Designing a minibinder for a Xanthocytophaga PEGA domain

The binder covers a face of the PEGA domain-containing protein from Xanthocytophaga that is built mostly of strands. Aromatic side chains and threonines occupy the middle, with a pair of lysines on one side and a histidine-bearing edge on the other.

Target sequence: MATPITISAFSDSGWVKVYINGDKVLHGSGTATIELDNGIHFLTYFVQGLPGDNYSVAIVDPPAELWAVKGNLKLNHTTGQHGITI

Starting binder sequence: EVTVISEPGIDLTVSTKPRKDDDDGDEITDITAIITVNGKEIVVPLVHPVKYYTLESVKAWVDPKTGYLIVETTYRDKESGKTLTNTFPIKQ

Predicted starting complex, target first:
Amino acid sequence: MATPITISAFSDSGWVKVYINGDKVLHGSGTATIELDNGIHFLTYFVQGLPGDNYSVAIVDPPAELWAVKGNLKLNHTTGQHGITI
Amino acid sequence: EVTVISEPGIDLTVSTKPRKDDDDGDEITDITAIITVNGKEIVVPLVHPVKYYTLESVKAWVDPKTGYLIVETTYRDKESGKTLTNTFPIKQ
């Protein structure tokens, strides 16, 4: 079975990438919906910009999968990862 | 090149495959961590941003409080020289 997952990403510079299981689903600030089968999936994000830039990456739908990070760049880049179980 | 750390009872292998982003040409690396726990294999596909980071280690263990498999990646930041550690649970 496939579950639609909505991912949102933002950065002040607009430079953010989000990958699910190695496939890029977002390139730039925005929102994307993808379908994930039952099982375990892995999110990776990259952010570039200027020191002080705000960024966020989130799963915003469905309610069972809600997750978010947000922060500020200390240098001009950051990265992170999150596990998704459907 | 990548240090692989696991606790007894967990087999962890890590492979990497360089590639470029189709849209902007950035160099990235696919990381495939294969974790075997109690005879079950979990494939963990991650992406490594090579411009600013060197992947230093991948670690896996079971959190005794939750029973979740925990995966930790440690990157060395090329500009600061400091490490960045990401830890995330796999709920099974």

All structures and binding outcomes here come from computed models of the complex, not from measurements. Each mutant is made from, and compared with, the reference: the best design so far, initially the starting binder.

1. Problem: Binder Y52, in a loop, lies against target Q48, N76 and H77. Is Y52L expected to be affinity-enhancing or affinity-reducing? Solution: Expected to be neither, so the reference stays. Leucine loses N76 but still reaches Q48 and H77, suggesting that a nonpolar side chain can do much of the ring's work.

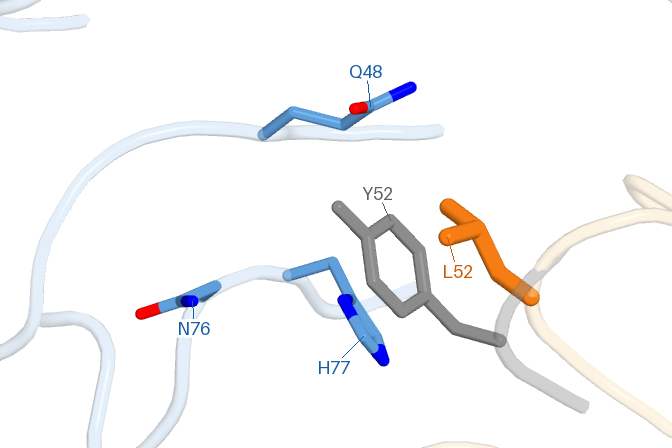
Y52L beside target Q48, N76 and H77, with the old side chain gray, the new one orange and target residues blue. In every panel, a dashed line is a polar contact in that particular model; only those that persist from model to model count as bonds in the text.

2. Problem: Binder loop residue S80 only grazes target L75. If the budget covers only mutants predicted to bind better, does S80D qualify? Solution: It doesn't; predicted binding is flat, and the mutation is dropped. Aspartate rests against L75, but a leucine offers its charge no partner, which may explain the lack of gain.

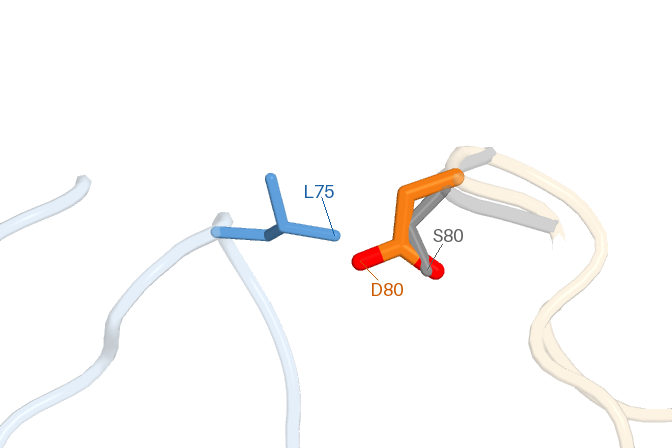
S80D near target L75.

3. Problem: Binder loop residue D24 forms a salt bridge with target K17 and leans on target H27. Does D24T make the modelled binder stickier? Solution: No, less sticky, so D24 stays. Threonine merely brushes target W15, K17 and H27. Losing the negative charge beside the lysine is the likely cost.

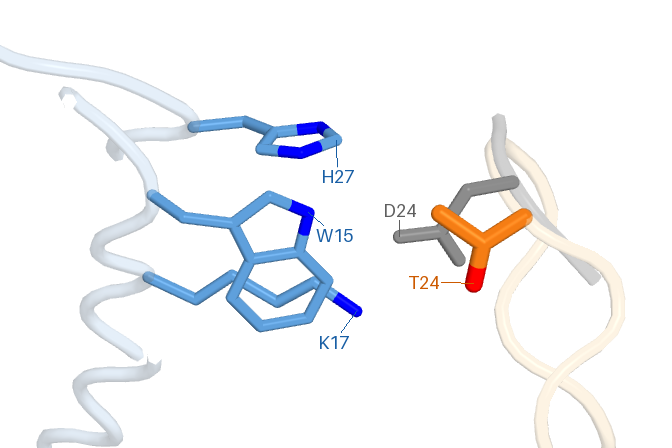
D24T with target W15, K17 and H27.

4. Problem: Binder V47, on strand 4, nestles against target Y19, G22, T44 and F46, while binder loop residue E79 touches target H77. Are V47Y and E79D together expected to raise or lower affinity? Solution: Expected to lower it; neither is kept. D79 still meets H77. Y47 contacts target N21 and G22 and makes a backbone hydrogen bond to T44, but leaves both aromatic rings. Tyrosine may fit poorly, though the pair prevents assigning blame.

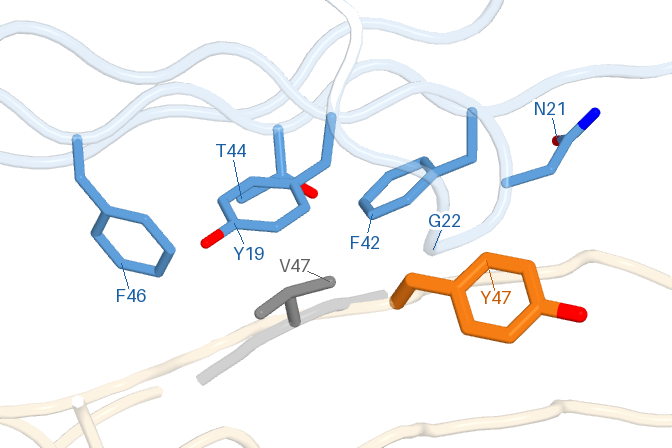
V47Y among target Y19, N21, G22, F42, T44 and F46.

5. Problem: Binder V71, on strand 6, has no lasting contact with the target. With funds only for predicted improvements, does V71L qualify? Solution: It qualifies; predicted binding goes up, and this becomes the reference. Leucine also stays clear of the target, but binder Y53 and N86 gain hydrogen bonds to the backbone of target T79 and Q81, respectively. The larger side chain may act indirectly, adjusting how the binder's strands sit.

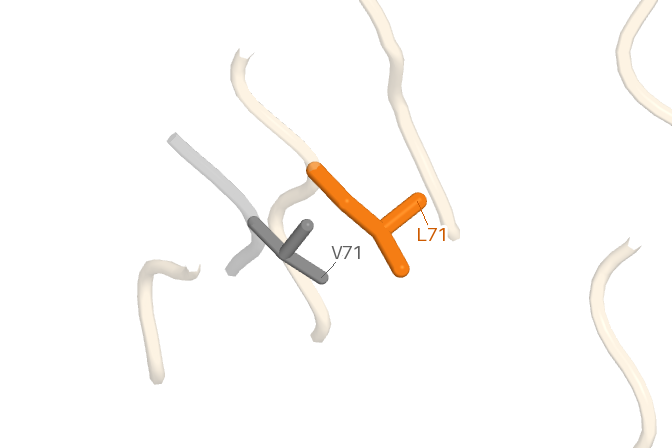
V71L, with no target residue close enough to be drawn.

6. Problem: Binder loop residue K51 scarcely reaches target Q48. Is K51M predicted to make the binder stickier? Solution: No, less sticky, and it is discarded. Methionine is just as marginal a contact, while binder L46 slips from target Q81 and binder Y52 from target N76. Contacts at the mutated position do not explain the decline.

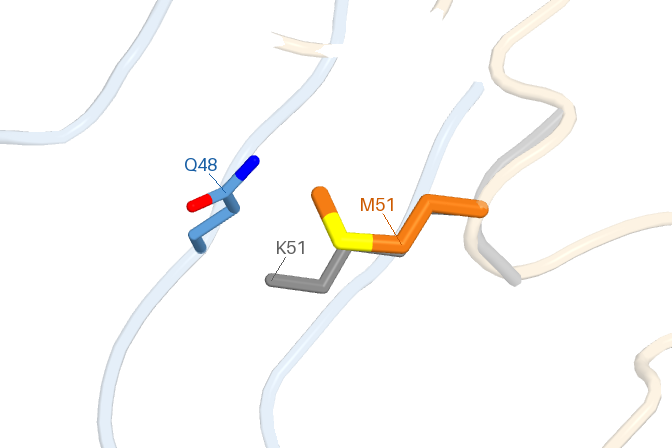
K51M near target Q48.

7. Problem: Binder V47 now rests on target Y19, G22 and T44. Is V47E expected to enhance or reduce affinity? Solution: Expected to reduce it, so valine remains. Glutamate keeps those neighbours and adds target F46, along with hydrogen bonds to G22 and Q81. Burying a charge beside aromatic rings probably costs more than this repays. Both substitutions tried here are consistent with a preference for something compact and nonpolar.

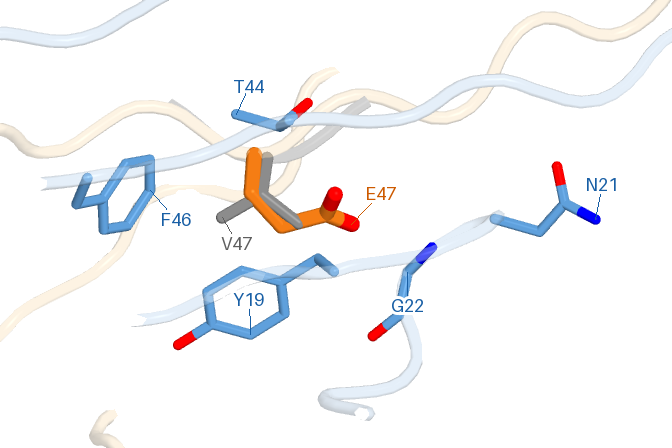
V47E among target Y19, N21, G22, T44 and F46.

8. Problem: Binder N86, on strand 7, touches target Q81 and hydrogen-bonds to its backbone. Does N86Q earn a place in a budget reserved for predicted gains? Solution: It doesn't; predicted binding goes down. Glutamine lies against target G80 and Q81 without the hydrogen bond. Its extra carbon plausibly puts the amide out of register with the backbone.

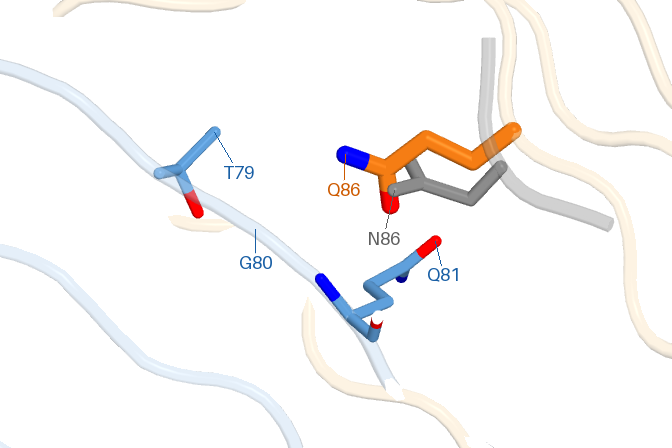
N86Q with target T79, G80 and Q81.

9. Problem: Binder L46, on strand 4, sits against target F42 and Q81. Does L46F give a stickier binder in the model? Solution: No, less sticky, so leucine is retained. The ring makes only glancing contact with the target, and neighbouring binder P45 and V47 lose target F42 and T44, respectively. A rigid ring seems unable to settle where the branched leucine fits.

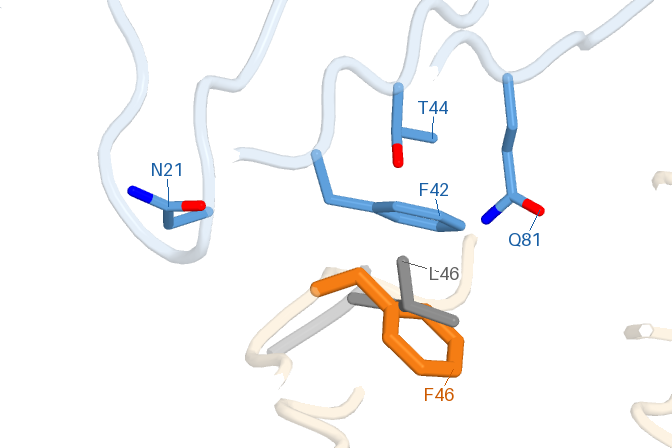
L46F near target N21, F42, T44 and Q81.

10. Problem: Binder Y53, on strand 5, covers target H77 and T79 and hydrogen-bonds to the T79 backbone. Is Y53N expected to strengthen or weaken binding? Solution: Expected to weaken it greatly, and it is rejected. Asparagine hardly reaches either residue, and binder D77 and E79 also stop resting on target H77. The tyrosine appears to anchor this edge.

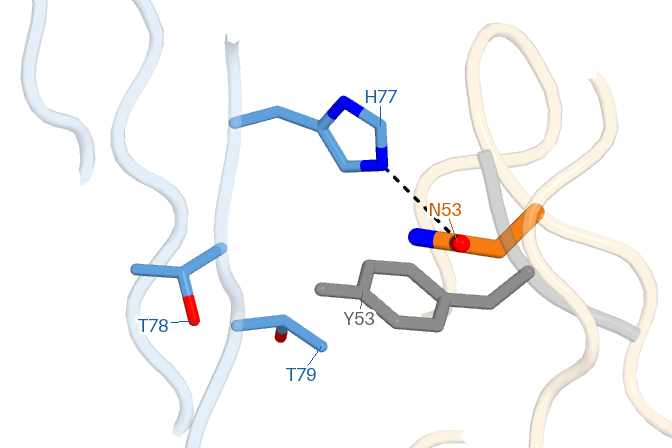
Y53N with target H77, T78 and T79.

11. Problem: Binder Y53 therefore still holds target H77 and T79. Does Y53K qualify for funding as a predicted improvement? Solution: It doesn't; predicted binding falls sharply. Lysine, though longer than asparagine, also just skims both residues and makes no bond to the T79 backbone. Length alone apparently cannot replace a broad ring tipped with a hydroxyl.

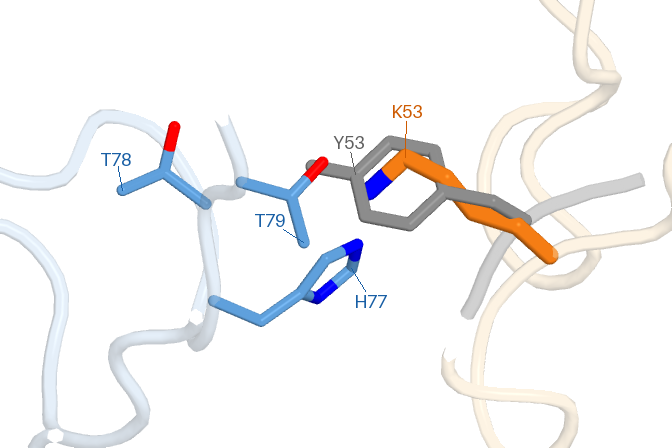
Y53K with target H77, T78 and T79.

12. Problem: Binder P49, on strand 4, contacts target F46 and T79. Is the binder predicted to be stickier with P49R? Solution: Yes, much stickier, and this is the new reference. Arginine gives up T79 but keeps F46, extends to target W15 and hydrogen-bonds to target Q48. Its long chain and flat, positive tip suit aromatic surfaces, which probably underlies the gain.

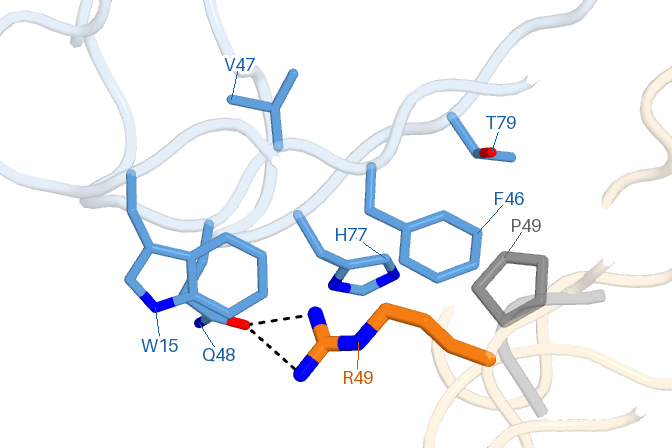
R49 replacing P49 among target W15, F46, V47, Q48, H77 and T79.

13. Problem: Binder E79 touches target H77, and binder P89, on strand 7, grazes target I40. Are E79Q and P89A together expected to be affinity-enhancing or affinity-reducing? Solution: Expected to be reducing; both are dropped. Local contacts hardly change. Farther away, target K17 swaps binder D26 for D23 as a salt-bridge partner and lies near the like-charged binder R49, while binder I28 leaves target Y19 and F46. Neither mutation can be singled out.

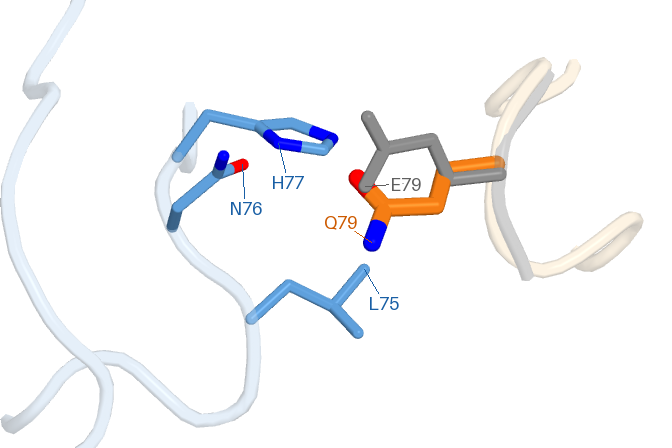
E79Q near target L75, N76 and H77.

14. Problem: Binder Y52 now hydrogen-bonds to target N76 and leans on target H77. On a budget limited to predicted gains, does Y52K qualify? Solution: It doesn't; predicted binding goes down, and tyrosine stays. Lysine keeps only H77. Since leucine was tolerated earlier without N76, the trouble may be the positive charge or poorer packing rather than the missing bond alone.

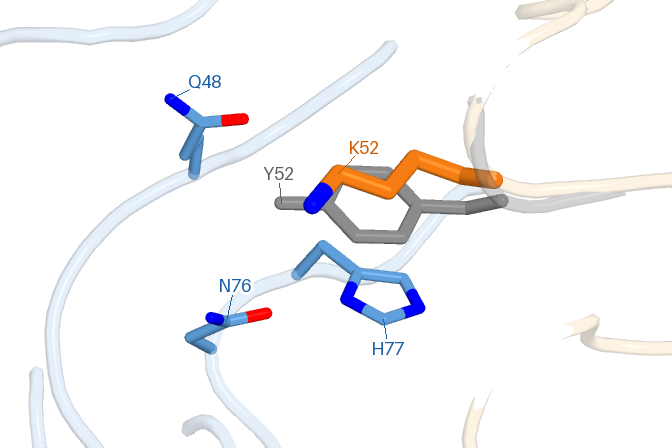
Y52K beside target Q48, N76 and H77.

15. Problem: On binder strand 4, P45 contacts target N21 and F42, and H48 brushes target F46. Do P45K and H48Y together make the modelled binder stickier? Solution: Yes, stickier, and both enter the reference. K45 retains only N21, and Y48 remains peripheral, but binder V47 and N86 each gain a hydrogen bond to target Q81. Removing proline might let the strand settle better, although neither mutation is tested alone.

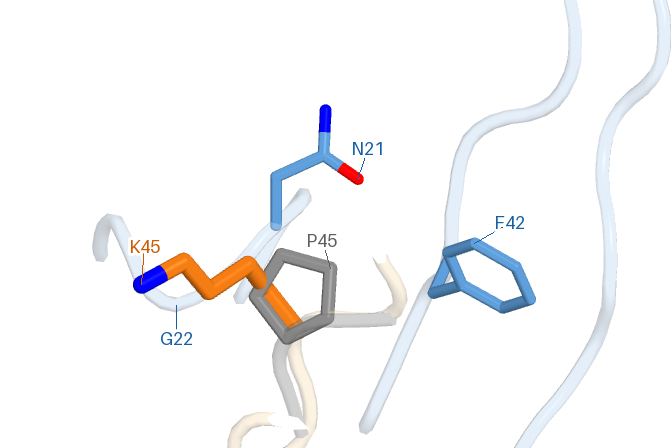
P45K with target N21, G22 and F42.

16. Problem: Binder D26, on strand 3, forms a salt bridge with target K17. Is D26E expected to raise or lower affinity? Solution: Expected to do neither, so the reference is unchanged. Glutamate preserves the bridge, suggesting that the flexible lysine accommodates an acid of either length.

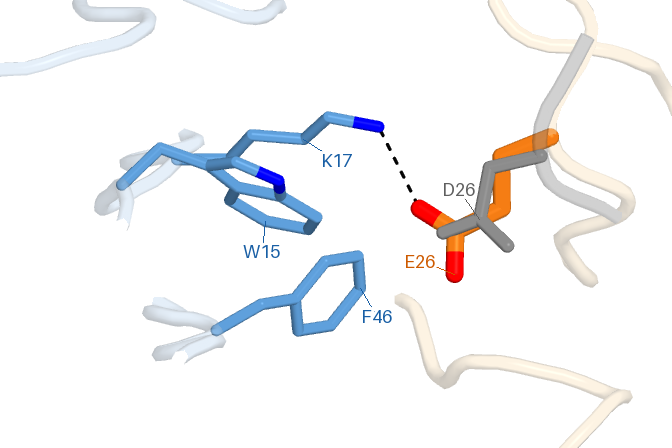
D26E with target W15, K17 and F46.

17. Problem: Binder Y48 grazes target F46, while binder R49 lies on target W15 and F46 and hydrogen-bonds to target Q48. Do Y48W and R49E together qualify for a budget that requires better predicted binding? Solution: They don't; predicted binding drops, and neither is kept. W48 stays peripheral. E49 retains F46 and the Q48 bond but loses W15. That fits a role for arginine against the target's tryptophan, though Y48W could also contribute.

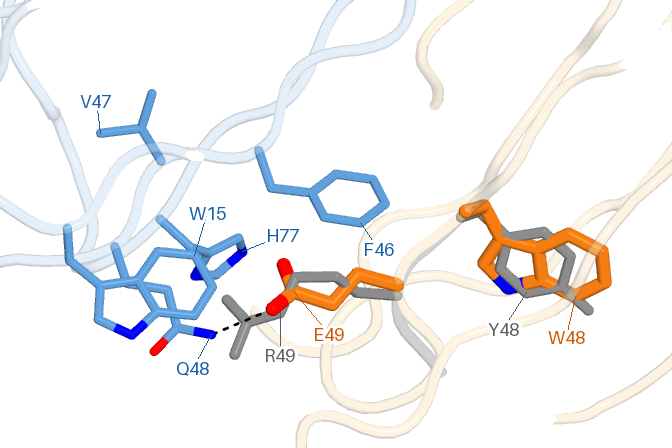
R49E and Y48W near target W15, F46, V47, Q48 and H77.

18. Problem: Binder N86 now touches target Q81 and hydrogen-bonds to both its backbone and side chain. Is N86Y predicted to make the binder stickier? Solution: No, about equally sticky, so asparagine stays. Tyrosine covers target G80 and Q81 and bonds to the backbone of target T79 instead. Unlike glutamine, it finds a replacement backbone partner, which may be why it breaks even.

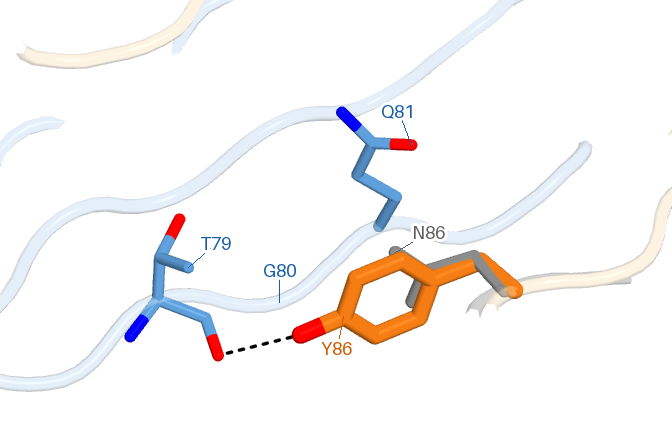
N86Y with target T79, G80 and Q81.

The best design overall is mutant 15, which carries P45K, H48Y, P49R and V71L and is predicted to bind far better than the starting binder.

Final binder sequence: EVTVISEPGIDLTVSTKPRKDDDDGDEITDITAIITVNGKEIVVKLVYRVKYYTLESVKAWVDPKTGYLILETTYRDKESGKTLTNTFPIKQ

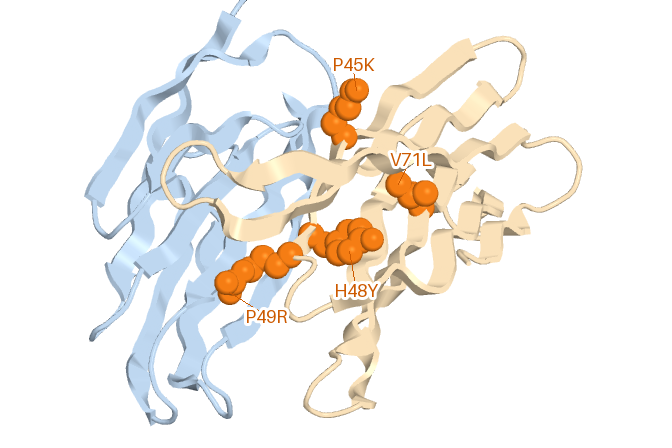
The final complex, with the target pale blue, the binder pale orange and side chains that differ from the start as orange spheres.

For this target, the predictions favor two anchors: arginine at binder position 49, across target W15, F46 and Q48, and tyrosine at binder position 53, over target H77 and T79. Along the central strand they favor leucine at 46 against target F42 and Q81, and valine at 47 against target Y19, T44 and F46. Target K17 appears to want acidic partners at binder positions 24 and 26, with either length accepted at 26. Binder position 86 does best with a side chain that hydrogen-bonds to the target backbone, and 52 with tyrosine or leucine. Leucine at 71 and the K45/Y48 pair are also favored, probably for indirect reasons.

The predictions argue most strongly against giving up binder Y53. They also disfavor a ring at binder position 46, a buried acid at 47, methionine at 51, lysine at 52, glutamine at 86 and loss of the charge at 24.